# A minibinder against a tellurite resistance protein from Hymenobacter

A tyrosine presents its ring from a helix of this Hymenobacter tellurite resistance protein, with an arginine beside it and aliphatic side chains and asparagines nearby. A helical minibinder of 74 residues is modelled against this surface. The effects described here come from computed structures and outcomes, and are plausible predictions that no measurement has confirmed.

Target sequence, possibly a single domain: MGLFDKVFGGPAVQNNPFTEPREAFFAILYACMSADGSVDNEEINALVVLTQQKALFRGVSVLDLYRRIAPKVVSLGARKETVALAAPFVPQDLRATLFANCVDFAAADGIVGPAEQALLEQLAQALALDESESHTIIEVIIIKNKG

Starting binder: MSEEKIKKMFEAILEFMKSKGFDAEELAREALEMSGGDLETALLSFILMVIIHGNLTAKEVEELFDVIEEVENQ

Folding the sequences together gives this model.
Amino acid sequence: MGLFDKVFGGPAVQNNPFTEPREAFFAILYACMSADGSVDNEEINALVVLTQQKALFRGVSVLDLYRRIAPKVVSLGARKETVALAAPFVPQDLRATLFANCVDFAAADGIVGPAEQALLEQLAQALALDESESHTIIEVIIIKNKG
Amino acid sequence: MSEEKIKKMFEAILEFMKSKGFDAEELAREALEMSGGDLETALLSFILMVIIHGNLTAKEVEELFDVIEEVENQ
Repeated sequence: MGLFDKVFGGPAVQNNPFTEPREAFFAILYACMSADGSVDNEEINALVVLTQQKALFRGVSVLDLYRRIAPKVVSLGARKETVALAAPFVPQDLRATLFANCVDFAAADGIVGPAEQALLEQLAQALALDESESHTIIEVIIIKNKG
Repeated sequence: MSEEKIKKMFEAILEFMKSKGFDAEELAREALEMSGGDLETALLSFILMVIIHGNLTAKEVEELFDVIEEVENQ
């Protein structure tokens, strides 16, 4: 981003680092995983397994995906800007799926902290999910993850 | 990727991280344990673990991937 864009208020969307659907999906998962400022190794492993299982990532070198994404993630971290920038580029038919996986990370122990709750609410709005659907997803995942 | 190349990847990443002052051996062990013998999953997890826990700058992340690419091309 150049100084000129900041001075003249250029559209942030034009400099969006997350316009590729796989990158957008991954960036949001990472943001949800790291919402409380920490990432444990079980979550990292689960994220990797997810990228190996989802059809969205079929035919993609995950290592090449990391090369493209990792510098962006390091520069931005788990910011609310990541959700806002990436959500419009998530395929429509995968938005509820993405949300469910984010809830799964946030509520892995059956508990949703304040930071995770706030990010999940922002994410549901950014993905334009139906409020009833997003609440149902949260409830079901909490039930699944108890115990 | 072959098992032999994955092992070389682990060794190269360990050496790189050590050159940056970070002993990544425990992360490698955890990645292997969590992945249930799937060496590719273990490698991909290990790479993210060192990026996240090793506190690498974006430039150092690029250097890491240069090392990885060199091993890939051997």

The binder's helix 2 faces the target's Asn41 and Asn45, helix 3 lies across the target's Ile44, Val48 and Tyr66, and helix 4 reaches the target's Arg67. Every substitution is made in the binder, on the current lead, which is initially the starting design.

## 1. Ser45→Tyr

Ser45→Tyr ranks worse than the current lead and is dropped. The helix 3 serine hydrogen-bonds to the target's Asn45, whereas tyrosine only rests against that residue and Ile44. The binder's Ser35 also loses its bond to the asparagine, suggesting that the ring crowds a spot suited to small polar groups.

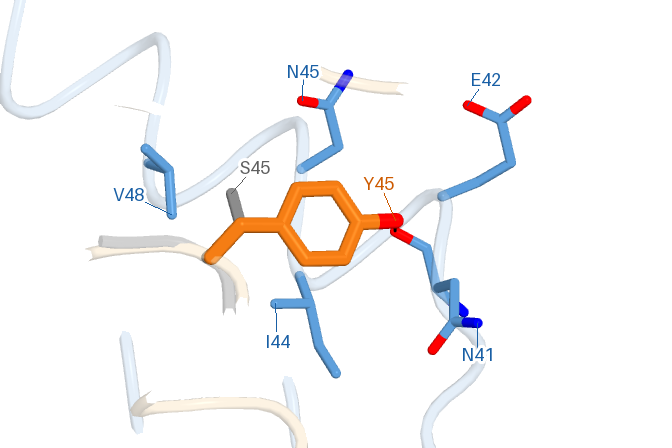
Ser45→Tyr near the target's Asn41, Ile44 and Asn45, with the old side chain gray, the new one orange and target residues blue. Here and below, any dashes link polar atoms that lie close in one sampled model; the text follows the consensus of the predictions, so the two can differ.

## 2. Glu40→Gln

Glu40→Gln leaves the ranking about where it was, and the lead stands. Both side chains merely graze the target's Gln52 from helix 3, so the negative charge seems to contribute little.

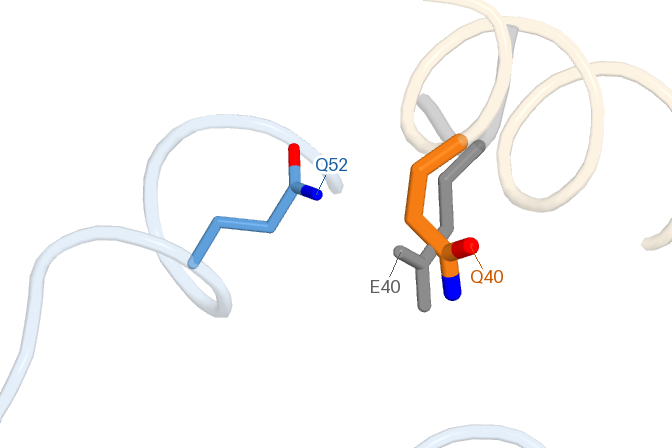
Glu40→Gln beside the target's Gln52.

## 3. Asp66→Glu

Asp66→Glu is roughly equivalent by the score and is not adopted. This helix 4 acid lies at the edge of the target's Arg67, and an extra methylene does not turn that glancing contact into a salt bridge.

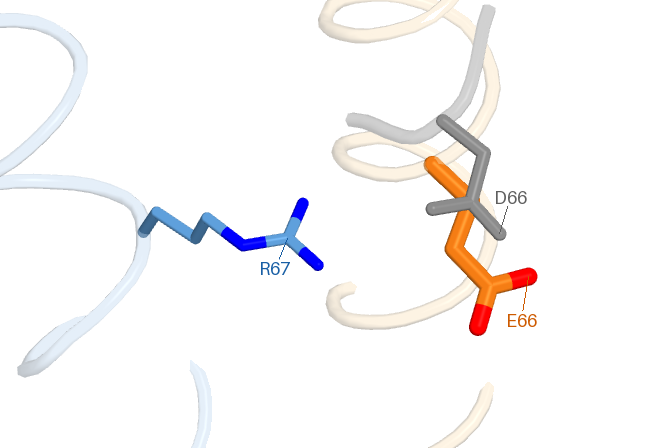
Asp66→Glu with the target's Arg67.

## 4. Ile52→Met

Ile52→Met ranks level with the lead, so isoleucine stays. From helix 3, both residues pack against the target's Tyr30, Val39 and Ile44, and the longer methionine also reaches Met33. The patch appears to accept either hydrophobic shape without rewarding the added reach.

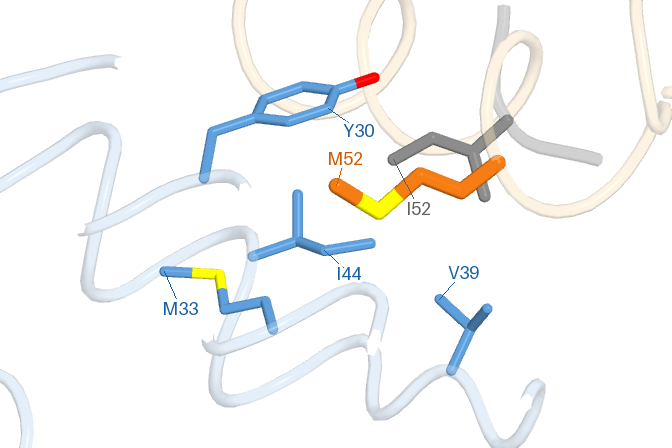
Ile52→Met among the target's Tyr30, Met33, Val39 and Ile44.

## 5. Leu44→Gln

Leu44→Gln is predicted to leave binding much the same and is not kept. The helix 3 leucine contacts the target's Val48, Val62, Leu63 and Tyr66. Glutamine retains the valines and hydrogen-bonds to the target's Gln52, while other binder residues take up Leu63. These gains may offset the lost nonpolar packing.

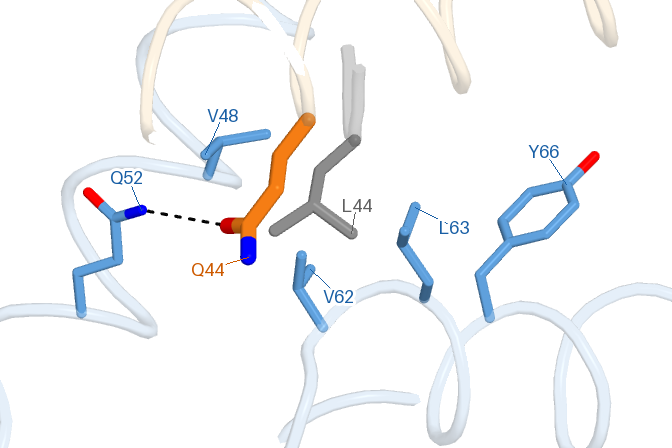
Leu44→Gln with the target's Val48, Gln52, Val62, Leu63 and Tyr66.

## 6. Ile51→Leu

With Ile51→Leu the ranking holds steady, and the lead is unchanged. Isoleucine, on helix 3, only brushes the target's Ala70 and Val74. Leucine settles against Ala70, but this small nonpolar contact brings no evident advantage.

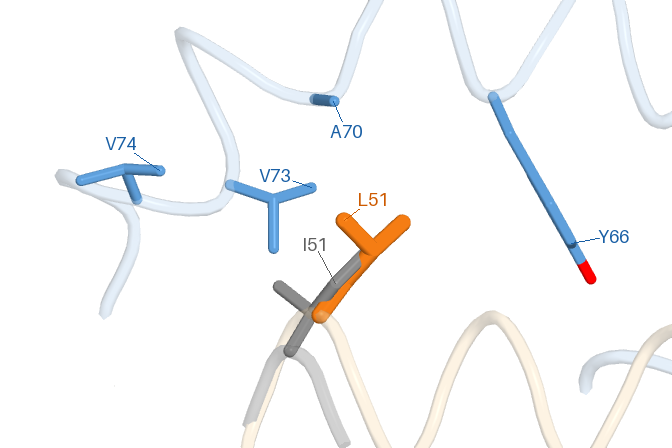
Ile51→Leu near the target's Tyr66, Ala70 and Val74.

## 7. Ile51→Thr

Ile51→Thr ranks about the same as the lead, which keeps its isoleucine. The smaller, more polar threonine skims the target's Tyr30 and Val74. Together with the leucine variant, it suggests a peripheral position with loose requirements.

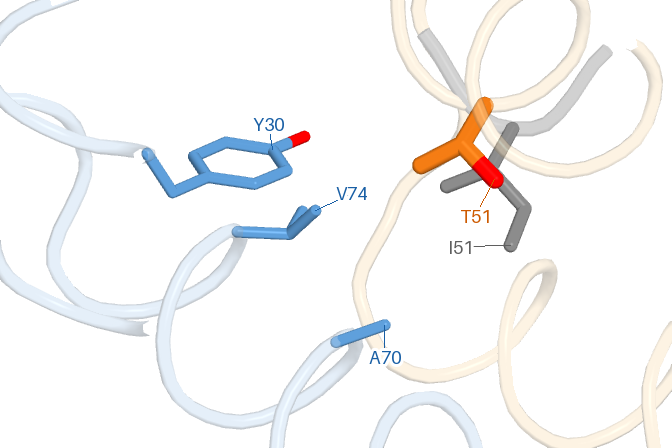
Ile51→Thr near the target's Tyr30, Ala70 and Val74.

## 8. Leu48→Gly

Leu48→Gly makes no appreciable difference by the score and is not carried forward. Leucine packs from the middle of helix 3 against the target's Ile44 and Tyr66, which glycine scarcely reaches. The binder's Glu30 gains packing against the target's Asn41, but the contacts do not really explain why losing a central hydrophobe costs so little.

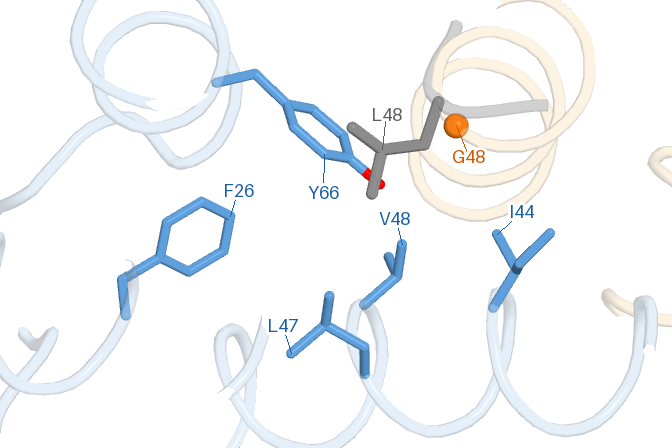
Leu48→Gly facing the target's Ile44, Val48 and Tyr66.

## 9. Phe65→Leu

Phe65→Leu ranks alongside the lead without replacing it. Like phenylalanine, leucine packs from helix 4 against the target's Tyr66 and Arg67 and keeps a backbone hydrogen bond with the arginine. Although the binder's Val61 slips off the target's Ala70 and Pro71, an aromatic ring seems unnecessary for holding the ranking.

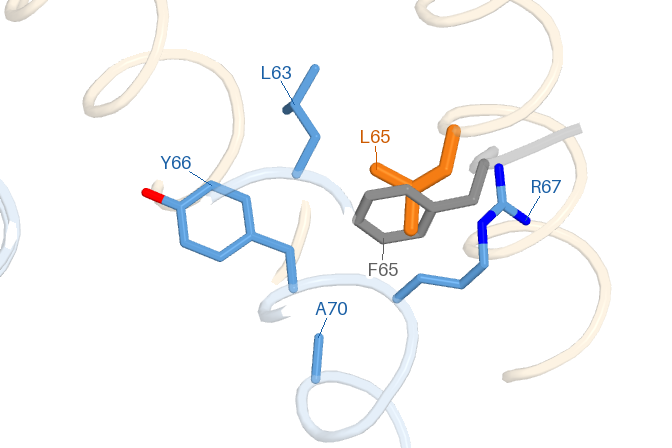
Phe65→Leu beside the target's Tyr66 and Arg67.

## 10. Leu48→Pro

Leu48→Pro is predicted to diminish binding, and leucine remains. Proline still touches the target's Ile44 and Tyr66, but the target's Arg67 loses its backbone hydrogen bond with the binder's Phe65 and its salt bridge with the binder's Glu69. Since glycine is tolerated, the likely cause lies in the backbone: proline lacks an amide hydrogen and may distort helix 3, shifting helix 4 in turn.

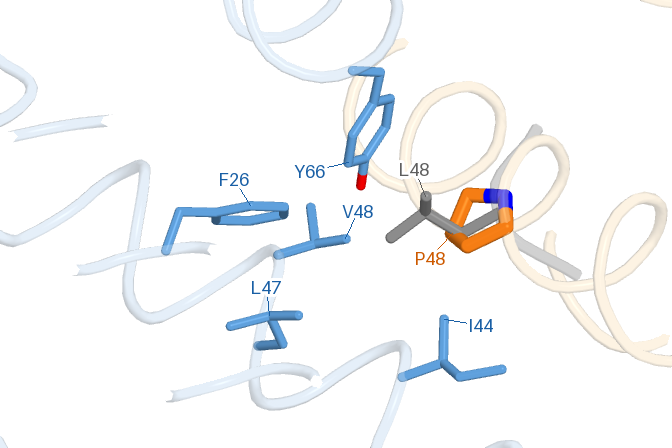
Leu48→Pro facing the target's Ile44, Val48 and Tyr66.

## 11. Phe65→Arg

Phe65→Arg is far inferior by the score and is discarded. The packing on the target's Tyr66 and Arg67 disappears, along with the backbone hydrogen bond. The new arginine forms a salt bridge with the target's Asp64 but lies close to the positive Arg67, and the pose shifts. Repulsion and lost packing probably outweigh the new ion pair.

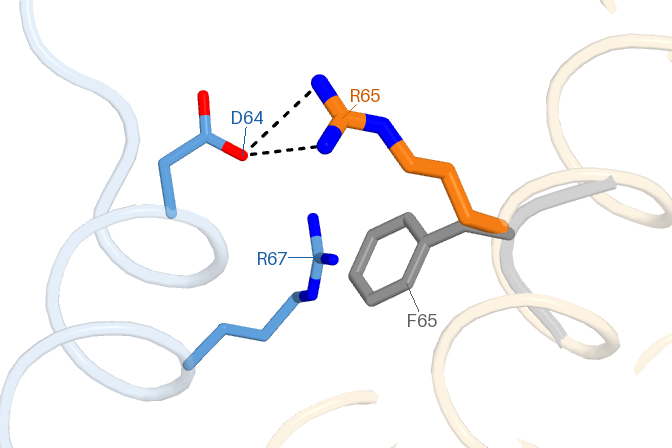
Phe65→Arg near the target's Asp64 and Arg67, with the old binder superimposed on the new pose.

## 12. Met34→Leu

Met34→Leu ranks better and becomes the current lead. Both residues pack from helix 2 against the target's Asn41, Glu42 and Asn45, so the contacts alone do not explain the gain. A shorter side chain with fewer rotatable bonds may sit more readily on this polar surface.

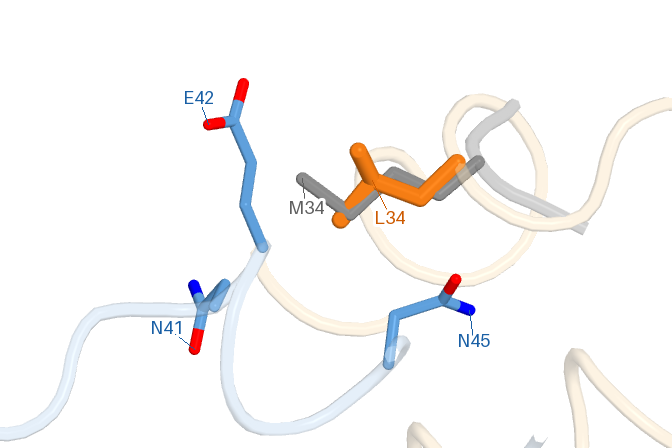
Met34→Leu against the target's Asn41, Glu42 and Asn45.

## 13. Leu34→Asn

Leu34→Asn is on a par with the new lead, so leucine is retained. Asparagine keeps only the packing against the target's Asn45. Because it resembles leucine in length and branching, compact shape may matter more here than hydrophobicity.

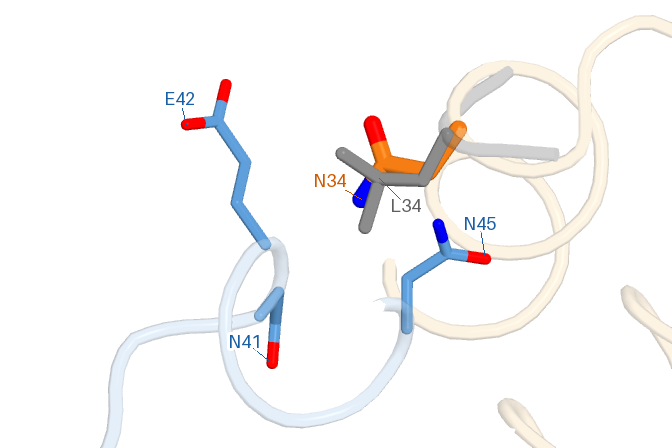
Leu34→Asn beside the target's Asn41, Glu42 and Asn45.

## 14. Phe65→Tyr

Phe65→Tyr is predicted to boost binding and takes over as lead, with Leu34 still in place. Phenylalanine packs against the target's Tyr66 and Arg67, while tyrosine rests on Arg67 alone. Helix 3 adjusts: the binder's Ile47 and Leu48 gain the target's Leu63, and the binder's Ile52 trades the target's Tyr30 for Tyr66. The binder's Leu44 leaves that same Tyr66, and its Glu69 loses the salt bridge to Arg67.

An electron-rich phenol ring is a good general partner for arginine. The hydroxyl forms no hydrogen bond with the target, however, so the benefit may come from the ring, the repacking or both.

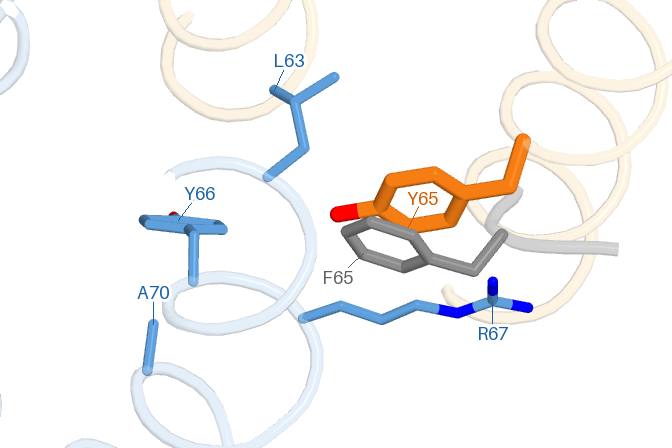
Phe65→Tyr with the target's Leu63, Tyr66, Arg67 and Ala70.

## 15. Glu62→Trp

Glu62→Trp ranks far worse, and the lead keeps its glutamate. This helix 4 acid forms a salt bridge with the target's Arg67, whereas tryptophan makes only fleeting contact with Arg67 and Pro71. The pose changes, and the binder's His53 loses its hydrogen bond to the backbone of the target's Val39. With Glu69 no longer paired, Glu62 is probably an important counter-charge, though tryptophan's bulk may also do harm.

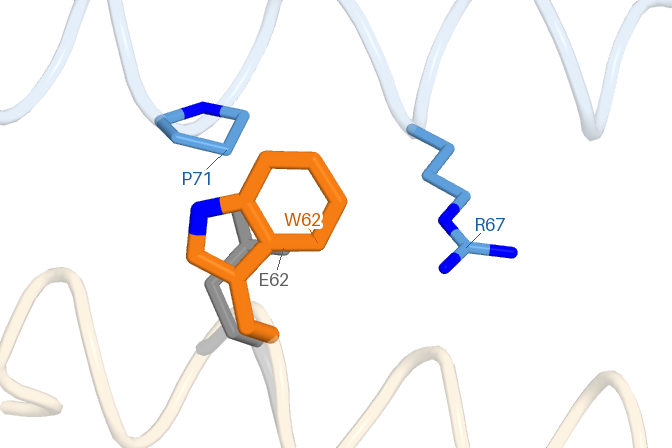
Glu62→Trp near the target's Arg67 and Pro71, with the old binder superimposed on the new pose.

## 16. Met49→Leu

Met49→Leu is inferior by the score and is not retained. Both side chains pack from helix 3 against the target's Asn41 and Ile44, but with leucine the binder's His53 loses its bond to the target's Val39 backbone. The branched side chain may displace the histidine one turn away, which would explain why an exchange that helps at position 34 hurts here.

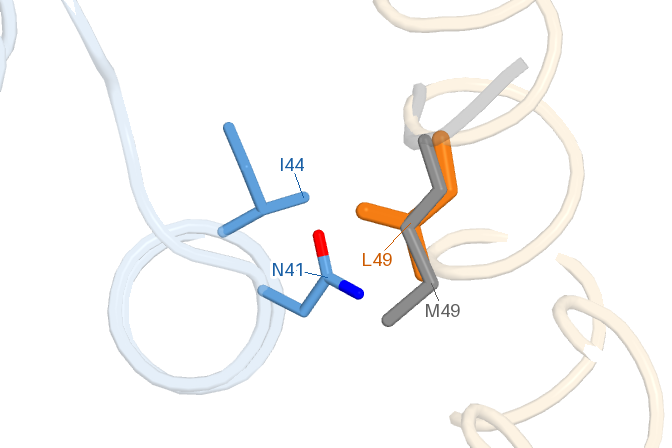
Met49→Leu against the target's Asn41 and Ile44.

## The best design

The best design carries Met34→Leu + Phe65→Tyr. It ranks far better than the starting binder, and its interface is predicted with confidence.

Final binder: MSEEKIKKMFEAILEFMKSKGFDAEELAREALELSGGDLETALLSFILMVIIHGNLTAKEVEELYDVIEEVENQ

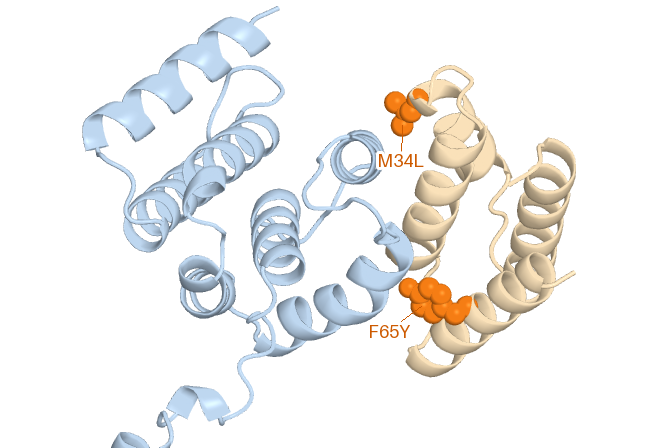
The final complex, with the target pale blue, the binder pale orange and the side chains that differ from the start as orange spheres.

## What this target wants from a binder

Around the target's Arg67, the predictions favor an acid at binder position 62 and an uncharged packing residue at 65, where tyrosine is the best of those tried. The largest setbacks come from placing a positive charge at 65 or replacing the acid at 62 with tryptophan.

At the target's asparagines, they favor keeping the hydrogen bonds: the binder's Ser35 and Ser45 to Asn45, and its Glu30 and His53 to Asn41, with the histidine also reaching the target's Val39 backbone. Position 34 suits a compact residue such as leucine, while 49 prefers flexible methionine to leucine. A bulky ring at 45 is best avoided.

Between these polar anchors, the binder's Leu44, Ile47, Leu48, Ile51 and Ile52 cover the nonpolar patch around the target's Ile44, Val48, Leu63 and Tyr66. The predictions allow considerable variation at 44, 48, 51 and 52, provided proline is kept out of 48, and show no benefit from the conservative substitutions at peripheral positions 40 and 66.